# Substitutions in a minibinder against a Clavicipitaceae SSCRP protein

The binder covers a patch of the Clavicipitaceae SSCRP protein formed by a β-strand, nearby loops and part of a helix. Every structure and effect on binding described here is a computed estimate, presumably reasonable but never measured.

The target sequence, possibly one domain of the protein: MLAIRMLASVAALATATHALTIRNAHVADFRLYGEQGCFADNQGIWTVISEDFAPNECKGLNGYVPRSIRNQDTNPGCTLSFYTDEACSTAGKRDCAPGQCCDSAQGWKAWSMVC

The starting minibinder, 73 residues long: SLERFVGKRIRLDAEGNLYSNPYAYVEDGEVYPVLVEERLSDTTLRIRIGDQVYRARFDPETARLFIEEELPV

The predicted pose of the binder on its target:
């Protein structure tokens, strides 16, 4: 009977201590598009810093009504949400995860952030 | 259409990235407040930075602005 030797080497790759790069004030970046699918009608990047909001405060989009938004980056522990009206009604609310393209046929009209 | 930008205050960084938010501060770089005054063509805008006016070409893939020429005020 052949004995099966289990390799007991846990390759404990030295856990790279994630250097916490604390970018002062930066919270999120999202890109606005005039059409669904996060490709056509690029309207620029929106950078969110910690001074821009209170938790879940309803914030405008500078008169843009993007039909899709790409969450380019959002800090861990923060949640970026979009709304289909300017009053941030919960009926039109959607959380948008980092890396996600978030469509609205009628267009987004407001955002909020909670960390 | 570039008409969506006309009349808006935007910001540009040194690489020409268009920042759609009017009130963000970027501590790690210079960001220039810009007024978009008019559309000059299907691909170009008249923009004002301080007292100076420019013709700038818009890249629709990246939403970056490239200054082509300073214009008379």
């Amino acid at each position: 009977m052949l004995a099966i030797r289990m390799l007991a080497s846990v390759a404990a790759l030295a856990t790279a201590t994630h250097a916490l790069t604390i970018r002062n004030a930066h919270v999120a970046d999202f890109r606005l598009y005039g059409e669904q699918g996060c490709f056509a009608d690029n309207q620029g990047i929106w950078t969110v810093i910690s001074e821009d909001f209170a938790p879940n405060e309803c914030k405008g989009l500078n008169g843009y009504v993007p039909r899709s938004i790409r969450n380019q980056d959002t800090n861990p522990g923060c949640t970026l949400s979009f709304y289909t009206d300017e009053a941030c009604s919960t009926a039109g609310k959607r959380d948008c995860a980092p890396g996600q393209c978030c469509d609205s046929a009628q267009g987004w009209k407001a955002w909020s952030m909670v960390c | 259409s570039l008409e969506r930008f006309v009349g808006k205050r935007i910001r540009l960084d040194a690489e020409g990235n268009l920042y759609s938010n009017p009130y963000a501060y970027v501590e790690d770089g210079e960001v220039y407040p810009v007024l978009v005054e008019e559309r000059l063509s299907d691909t170009t805008l008249r923009i004002r930075i301080g007292d100076q006016v420019y013709r700038a070409r818009f890249d629709p893939e990246t939403a970056r602005l490239f200054i082509e020429e300073e214009l008379p005020v």

The target's strand runs from Gln43 to Ile49, with Asp41 and Asn42 just before it, Asp52 in the helix beyond, and Asn62 to Tyr64 in a neighbouring loop. Each candidate carries substitutions in the binder and is compared with the baseline, the best design so far.

## Lysine 8 to proline

Is proline at position 8 likely to strengthen binding? No, it probably weakens it greatly. Lys8, in the binder's first strand, rests against target Tyr64, whereas the candidate cannot be placed reliably. Proline lacks both lysine's reach and a backbone NH, so it may harm the contact and the strand together.

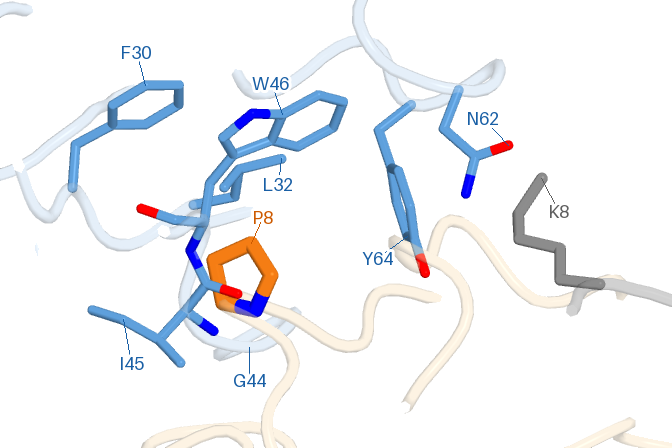
Lysine 8 to proline near target Asn62 and Tyr64, with the old side chain gray, the new one orange and target residues blue. Only one of the repeated predictions is pictured each time, with dashes for its possible hydrogen bonds; the text goes by what most predictions agree on, which may be fewer bonds.

## Arginine 9 to isoleucine and tyrosine 19 to valine

What is this pair likely to do to binding? Diminish it sharply, with no dependable binding mode left. Arg9, in the first strand, only grazes target Asn62, while Tyr19, in the second, covers target Ile45 and Thr47. Valine may be too short to span them, though either substitution could be responsible.

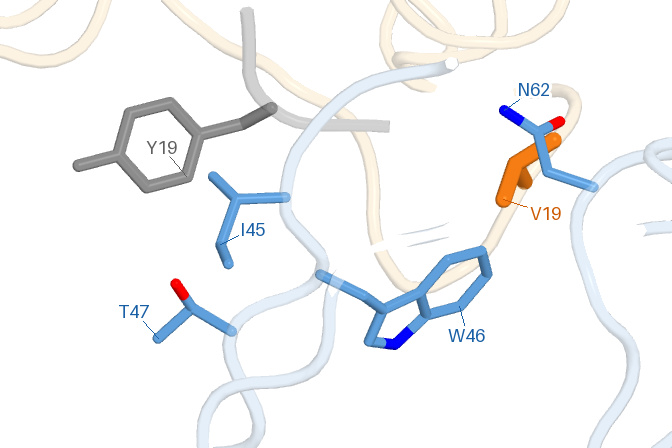
Tyrosine 19 to valine beside target Ile45, Trp46 and Thr47.

## Arginine 4 to leucine and tyrosine 19 to leucine

Are these two leucines predicted to be beneficial, detrimental or neutral? Strongly detrimental. Binder loop residue Arg4 forms a salt bridge with target Asp41 and leans on Gln43. Leucine cannot pair with that charge, nor copy Tyr19's flat ring over target Ile45. The candidate finds no clear placement, and the two effects cannot be separated.

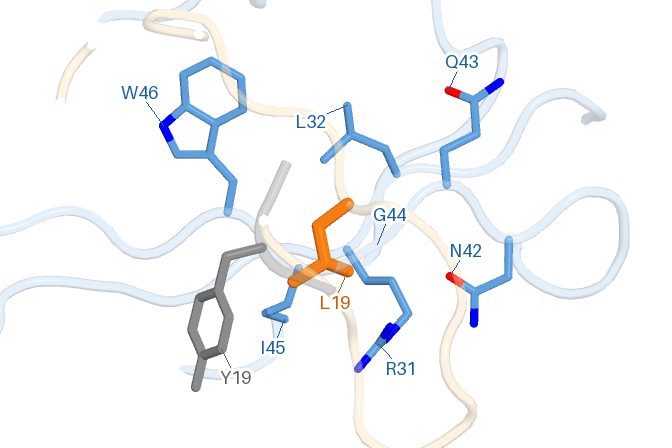
Tyrosine 19 to leucine near target Gln43, Gly44 and Ile45.

## Serine 20 to aspartate and glutamate 61 to aspartate

With both aspartates, is the binder expected to hold on as well as before? No, far less well, and its position becomes uncertain. Binder loop residue Ser20 hydrogen-bonds with target Gln43, Ile45 and Asn62 and touches Tyr64. Glu61, in another loop, bonds to target Asn42 through its backbone. A charge in serine's snug site seems the likelier problem, although neither substitution is tested alone.

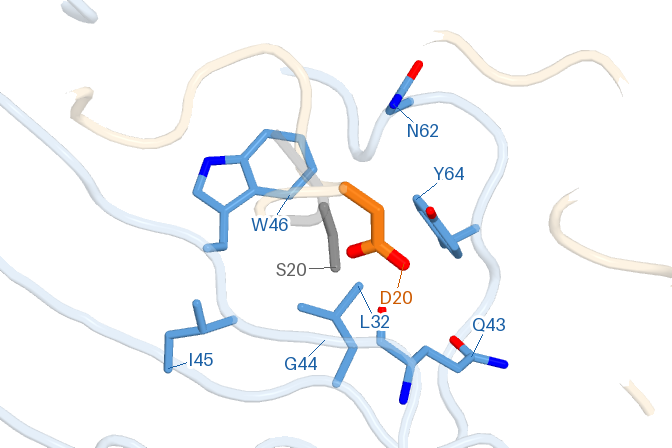
Serine 20 to aspartate among target Gln43, Ile45, Asn62 and Tyr64.

## Tyrosine 23 to lysine and alanine 63 to glutamine

Do these substitutions leave predicted binding better or worse? Much worse, with no convincing complex. Binder loop residue Tyr23 lies against target Trp46 and Asp52, and Ala63, in the sixth strand, against target Asn42. Lysine could in principle pair with the aspartate, but losing the ring or crowding the asparagine with glutamine may outweigh that.

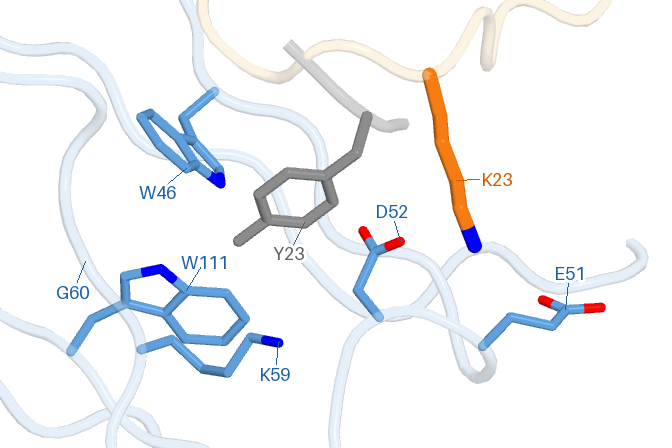
Tyrosine 23 to lysine near target Trp46, Glu51 and Asp52.

## Lysine 8 to asparagine and asparagine 21 to glycine

Is this pair predicted to disrupt association with the target? Yes, severely, leaving no settled arrangement. Asparagine shortens the binder side chain that reaches target Tyr64. Glycine removes the loop side chain that touches target Trp46 and hydrogen-bonds to the Thr47 backbone. Either loss could matter.

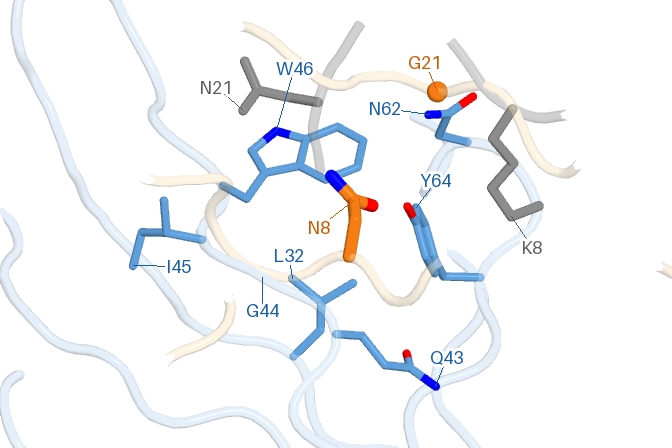
Lysine 8 to asparagine and asparagine 21 to glycine, with target Trp46, Asn62 and Tyr64.

## Glutamate 15 to aspartate and tyrosine 25 to aspartate

Are these aspartates likely to strengthen binding? Yes, likely, and both enter the baseline. Both sit in binder loops. Position 15 makes no lasting target contact before or after, and position 25 gives up its contact with target Ile49. The binder settles differently, bringing its Lys8 against target Gly63. These contacts do not explain the gain or assign it to either substitution.

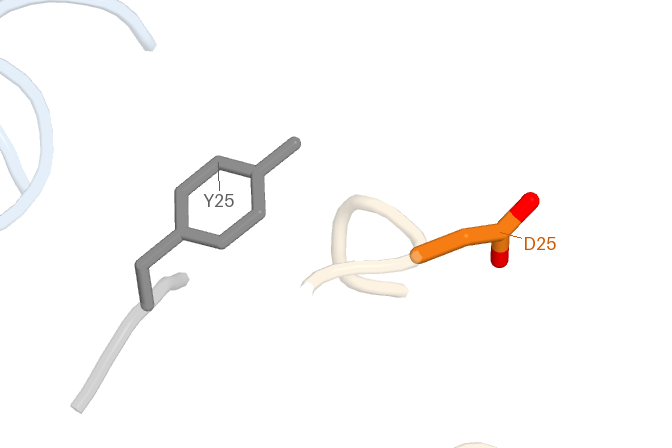
Tyrosine 25 to aspartate, with no target residue near enough to be drawn.

## Tyrosine 19 to tryptophan and alanine 63 to glycine

What are these substitutions likely to do to binding? Reduce it greatly; the candidate has no trustworthy placement. Tryptophan keeps an aromatic ring on the binder but may be too bulky over target Ile45 and Thr47. Glycine removes the methyl group that meets target Asn42 and may loosen the binder's sixth strand.

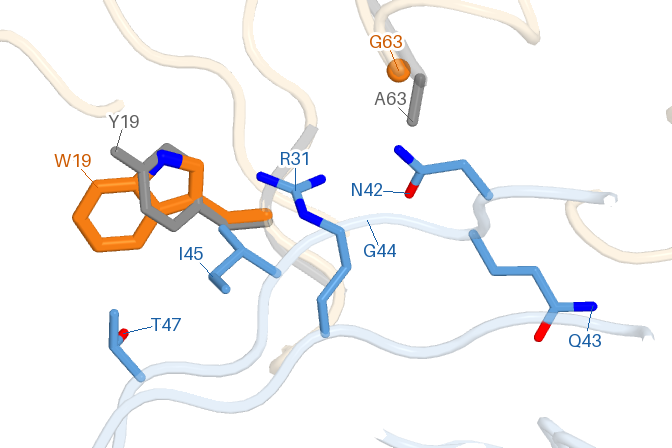
Tyrosine 19 to tryptophan and alanine 63 to glycine, with target Asn42, Ile45 and Thr47.

## Phenylalanine 58 to tyrosine

Is tyrosine here predicted to be beneficial, detrimental or neutral? Detrimental. Phe58, in the binder's fifth strand, just brushes target Asn42. The added hydroxyl hydrogen-bonds to that residue's backbone, but the binder also moves. The new bond alone does not account for the outcome, and the baseline keeps phenylalanine.

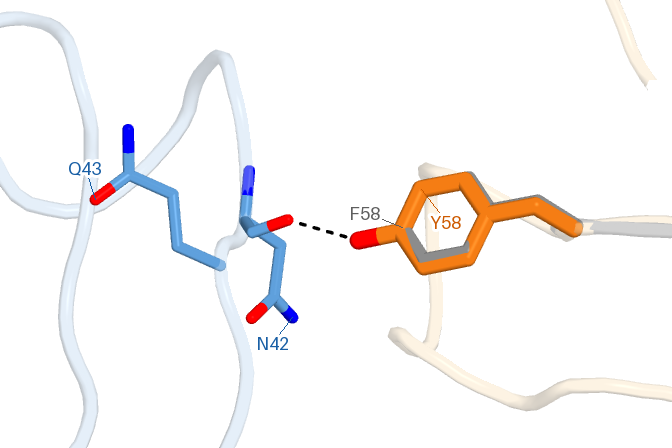
Phenylalanine 58 to tyrosine beside target Asn42 and Gln43.

## Isoleucine 10 to methionine and proline 60 to alanine

Is this candidate expected to grip the target as well as the baseline? No, much less well. In the binder's first strand, methionine turns a marginal contact with target Tyr64 into a fuller one, while loop position 60 still only skims target Asn42. The binder repositions: its Arg4 and Asp25 gain contact with target Asp41 and Ile49 respectively, but its Pro22 leaves target Trp46. The contacts offer no clear reason for so large a loss.

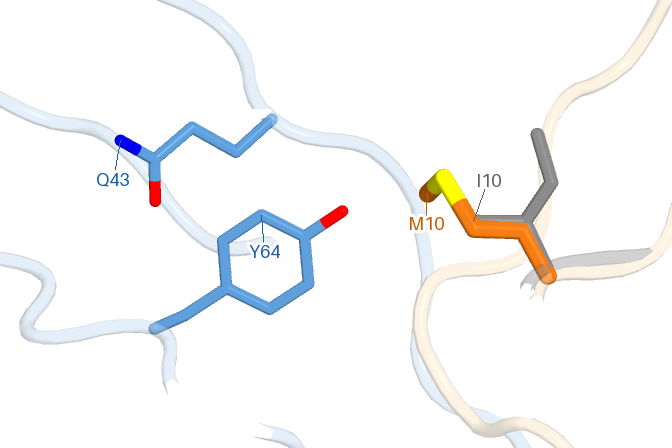
Isoleucine 10 to methionine near target Gln43 and Tyr64.

## Leucine 18 to methionine and valine 26 to aspartate

Does this pair make predicted binding better or worse? Worse. Position 18, in the binder's second strand, keeps its backbone hydrogen bond with target Ile45, and methionine adds contact with Gln43. Loop position 26 has no persistent target contact either way. The binder shifts, perhaps because replacing either branched hydrophobic side chain disturbs its own packing.

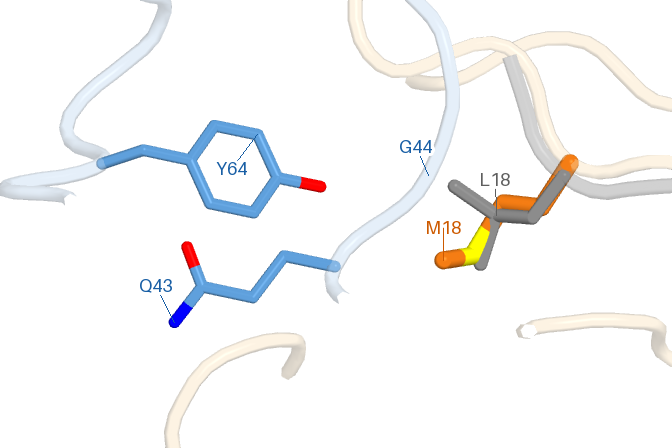
Leucine 18 to methionine near target Gln43, Gly44 and Tyr64.

## Proline 22 to glutamine

Is glutamine at position 22 expected to disrupt association? Yes, badly, with no reliable complex predicted. Binder Pro22 nestles against target Trp46 and Asn62. Its ring also restricts the backbone, so a flexible, polar glutamine may cost both that fit and the shape of the loop.

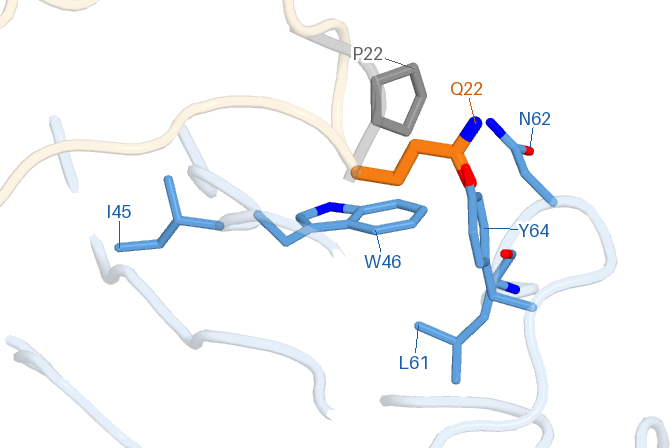
Proline 22 to glutamine beside target Trp46, Asn62 and Tyr64.

## Leucine 18 to tyrosine

Is tyrosine at position 18 likely to strengthen binding? No, it probably weakens it drastically, and the binder's placement is lost. Binder Leu18 bonds to target Ile45 through its backbone, which tyrosine could also do. The side chain therefore seems to matter indirectly, with a large ring perhaps preventing the strands from meeting.

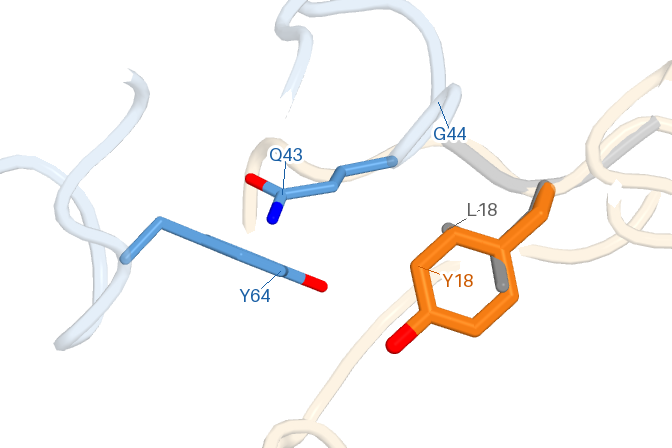
Leucine 18 to tyrosine near target Gln43, Gly44 and Tyr64.

## Tyrosine 19 to glutamate

What is glutamate here likely to do to binding? Diminish it greatly, leaving no well-defined complex. It puts a charge where the binder's ring covers target Ile45 and Thr47. This substitution isolates position 19, and the earlier valine, leucine and tryptophan candidates are consistent with a preference for tyrosine's particular size and shape.

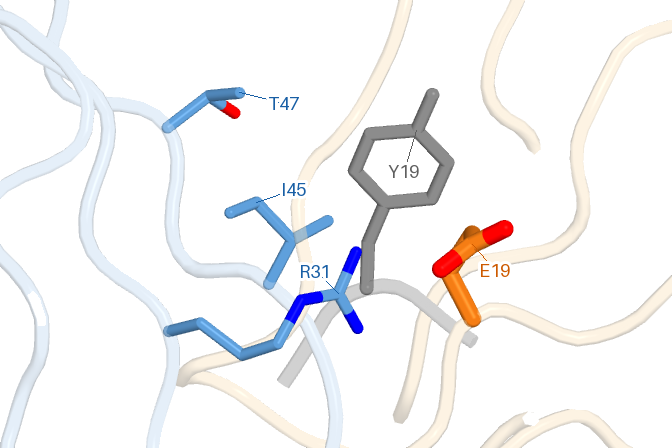
Tyrosine 19 to glutamate beside target Arg31, Ile45 and Thr47.

## Tyrosine 23 to arginine and phenylalanine 58 to tyrosine

Is this combination predicted to be beneficial, detrimental or neutral? Beneficial, and both substitutions are carried forward. In the baseline, binder Tyr23 rests on target Ile49. Arginine keeps that contact, hydrogen-bonds to the side chain and backbone of target Thr47, and forms a salt bridge with Asp52. Binder Tyr58 bonds to the target Asn42 backbone, and binder Ser20 gains bonds to the Gly44 and Ile45 backbone, although Pro22 loses touch with target Trp46.

Because Tyr58 alone fares worse, arginine probably drives the gain, by itself or in partnership. Its guanidinium can bridge more partners than lysine's amine, though the lysine candidate also differs elsewhere.

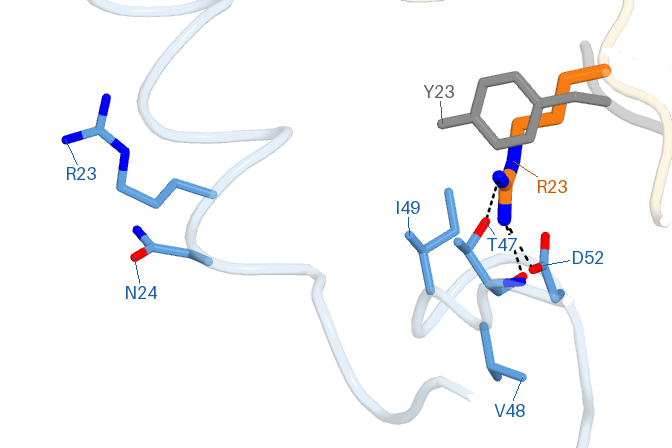
Tyrosine 23 to arginine among target Thr47, Ile49 and Asp52.

## Arginine 23 to asparagine and tyrosine 58 to phenylalanine

Is the binder expected to hold on as well after these substitutions? No, less well. Short, neutral Asn23 only grazes target Asp52, losing the salt bridge and the contacts with Thr47 and Ile49. Phe58 cannot hydrogen-bond to target Asn42. Binder Pro22 regains target Trp46, while Ser20 loses its bond to target Gly44. The result fits a need for arginine's reach and charge without isolating it.

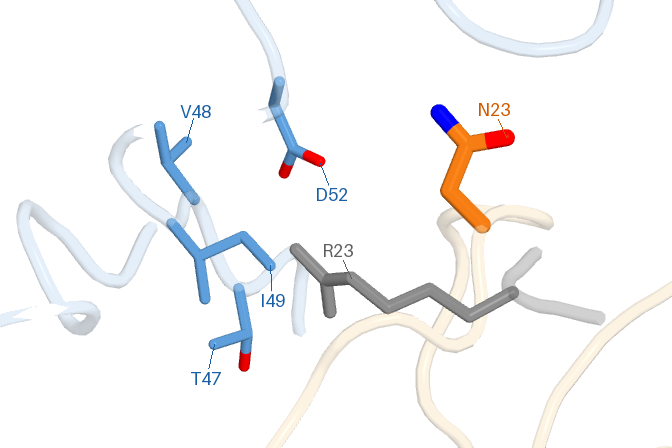
Arginine 23 to asparagine near target Thr47, Ile49 and Asp52.

## Arginine 11 to threonine and glutamate 27 to phenylalanine

Is predicted binding better or worse with this pair? Far worse. Arg11, in the binder's first strand, hydrogen-bonds to target Thr47, a contact the shorter threonine loses. Phenylalanine brings loop position 27, previously without a regular partner, against target Ile22. The binder moves, its Arg23 loses its bonds to target Thr47, and its Ser20 loses one to target Ile45. The new hydrophobic contact apparently cannot offset the broken polar network.

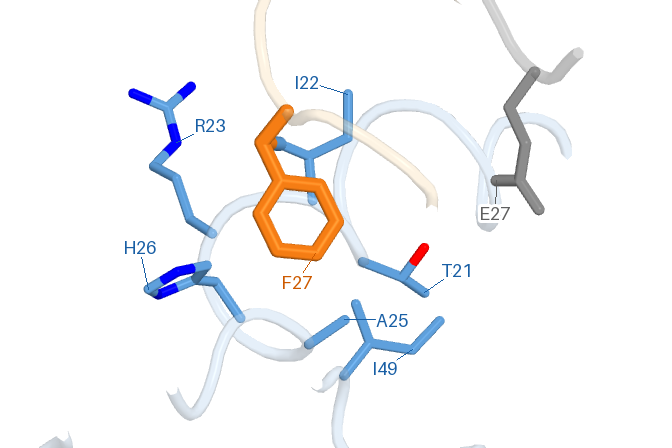
Glutamate 27 to phenylalanine near target Ile22, His26 and Ile49.

## Aspartate 25 to tyrosine

Is tyrosine at position 25 predicted to disrupt association? No, it promotes it, and the candidate becomes the baseline. Binder Asp25 has no stable target contact, while the restored tyrosine lightly touches target Ile49. So faint a contact explains little. Removing this tyrosine was part of an earlier gain, so either Asp15 supplied that benefit or position 25 depends on its surroundings.

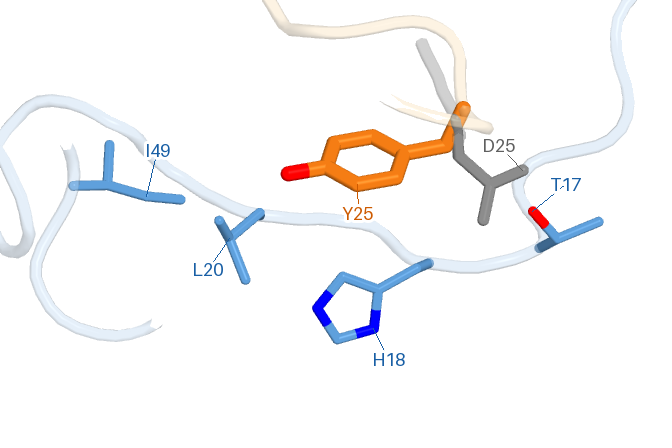
Aspartate 25 to tyrosine near target Leu20 and Ile49.

## Isoleucine 10 to leucine and proline 22 to methionine

Are these substitutions likely to strengthen binding? No, they probably weaken it severely, leaving the binder's position unresolved. In the baseline, binder Ile10 and Pro22 only brush target Asn62, with Ile10 also near Tyr64. Both positions also fare poorly in earlier candidates, which suggests that they shape the binding surface more than their light contacts imply.

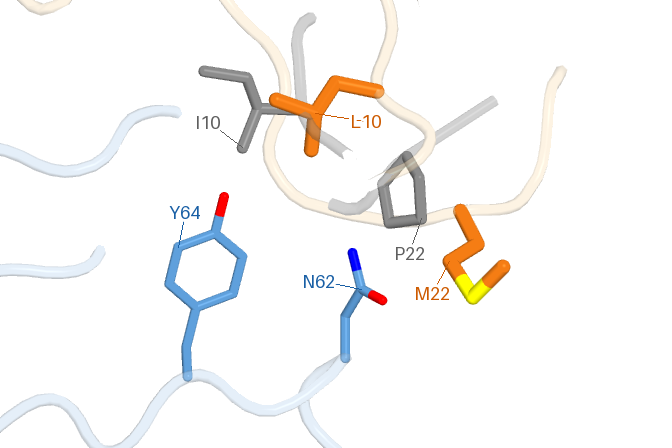
Isoleucine 10 to leucine and proline 22 to methionine, with target Asn62 and Tyr64.

## What this target wants from a binder

The best design carries glutamate 15 to aspartate, tyrosine 23 to arginine and phenylalanine 58 to tyrosine. Its interface is modelled with confidence, and it is predicted to bind far better than the start.

Its sequence: SLERFVGKRIRLDADGNLYSNPRAYVEDGEVYPVLVEERLSDTTLRIRIGDQVYRARYDPETARLFIEEELPV

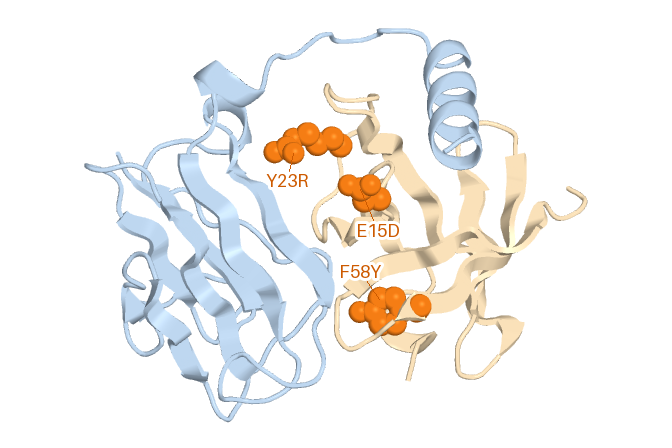
The final complex, with the target pale blue, the binder pale orange and side chains that differ from the start as orange spheres.

The predictions favor a binder that follows the target's strand. At the centre, Leu18 pairs its backbone with target Ile45, and Tyr19 lays a ring across Ile45 and Thr47. Small, polar Ser20 bonds to the target backbone from Gln43 to Ile45, Asn21 meets target Trp46 and Thr47, and rigid Pro22 probably shapes the loop.

Long, positive side chains suit the edges: Arg23 for target Thr47 and Asp52, Arg11 for Thr47, Arg4 for Asp41, and Lys8 for the Asn62 to Tyr64 loop, where binder Phe5 adds a ring. Binder Tyr58, Glu61 and Ala63 surround target Asn42, though Tyr58 appears in an improvement only alongside Arg23.

The clearest things to avoid are proline at binder position 8, tyrosine at 18, glutamate at 19 and glutamine at 22. Paired substitutions also argue, less firmly, against altering Ile10 or Ser20 and against shortening the arginines. An added contact is not enough in itself, since several candidates gain one while the binder shifts and predicted binding falls.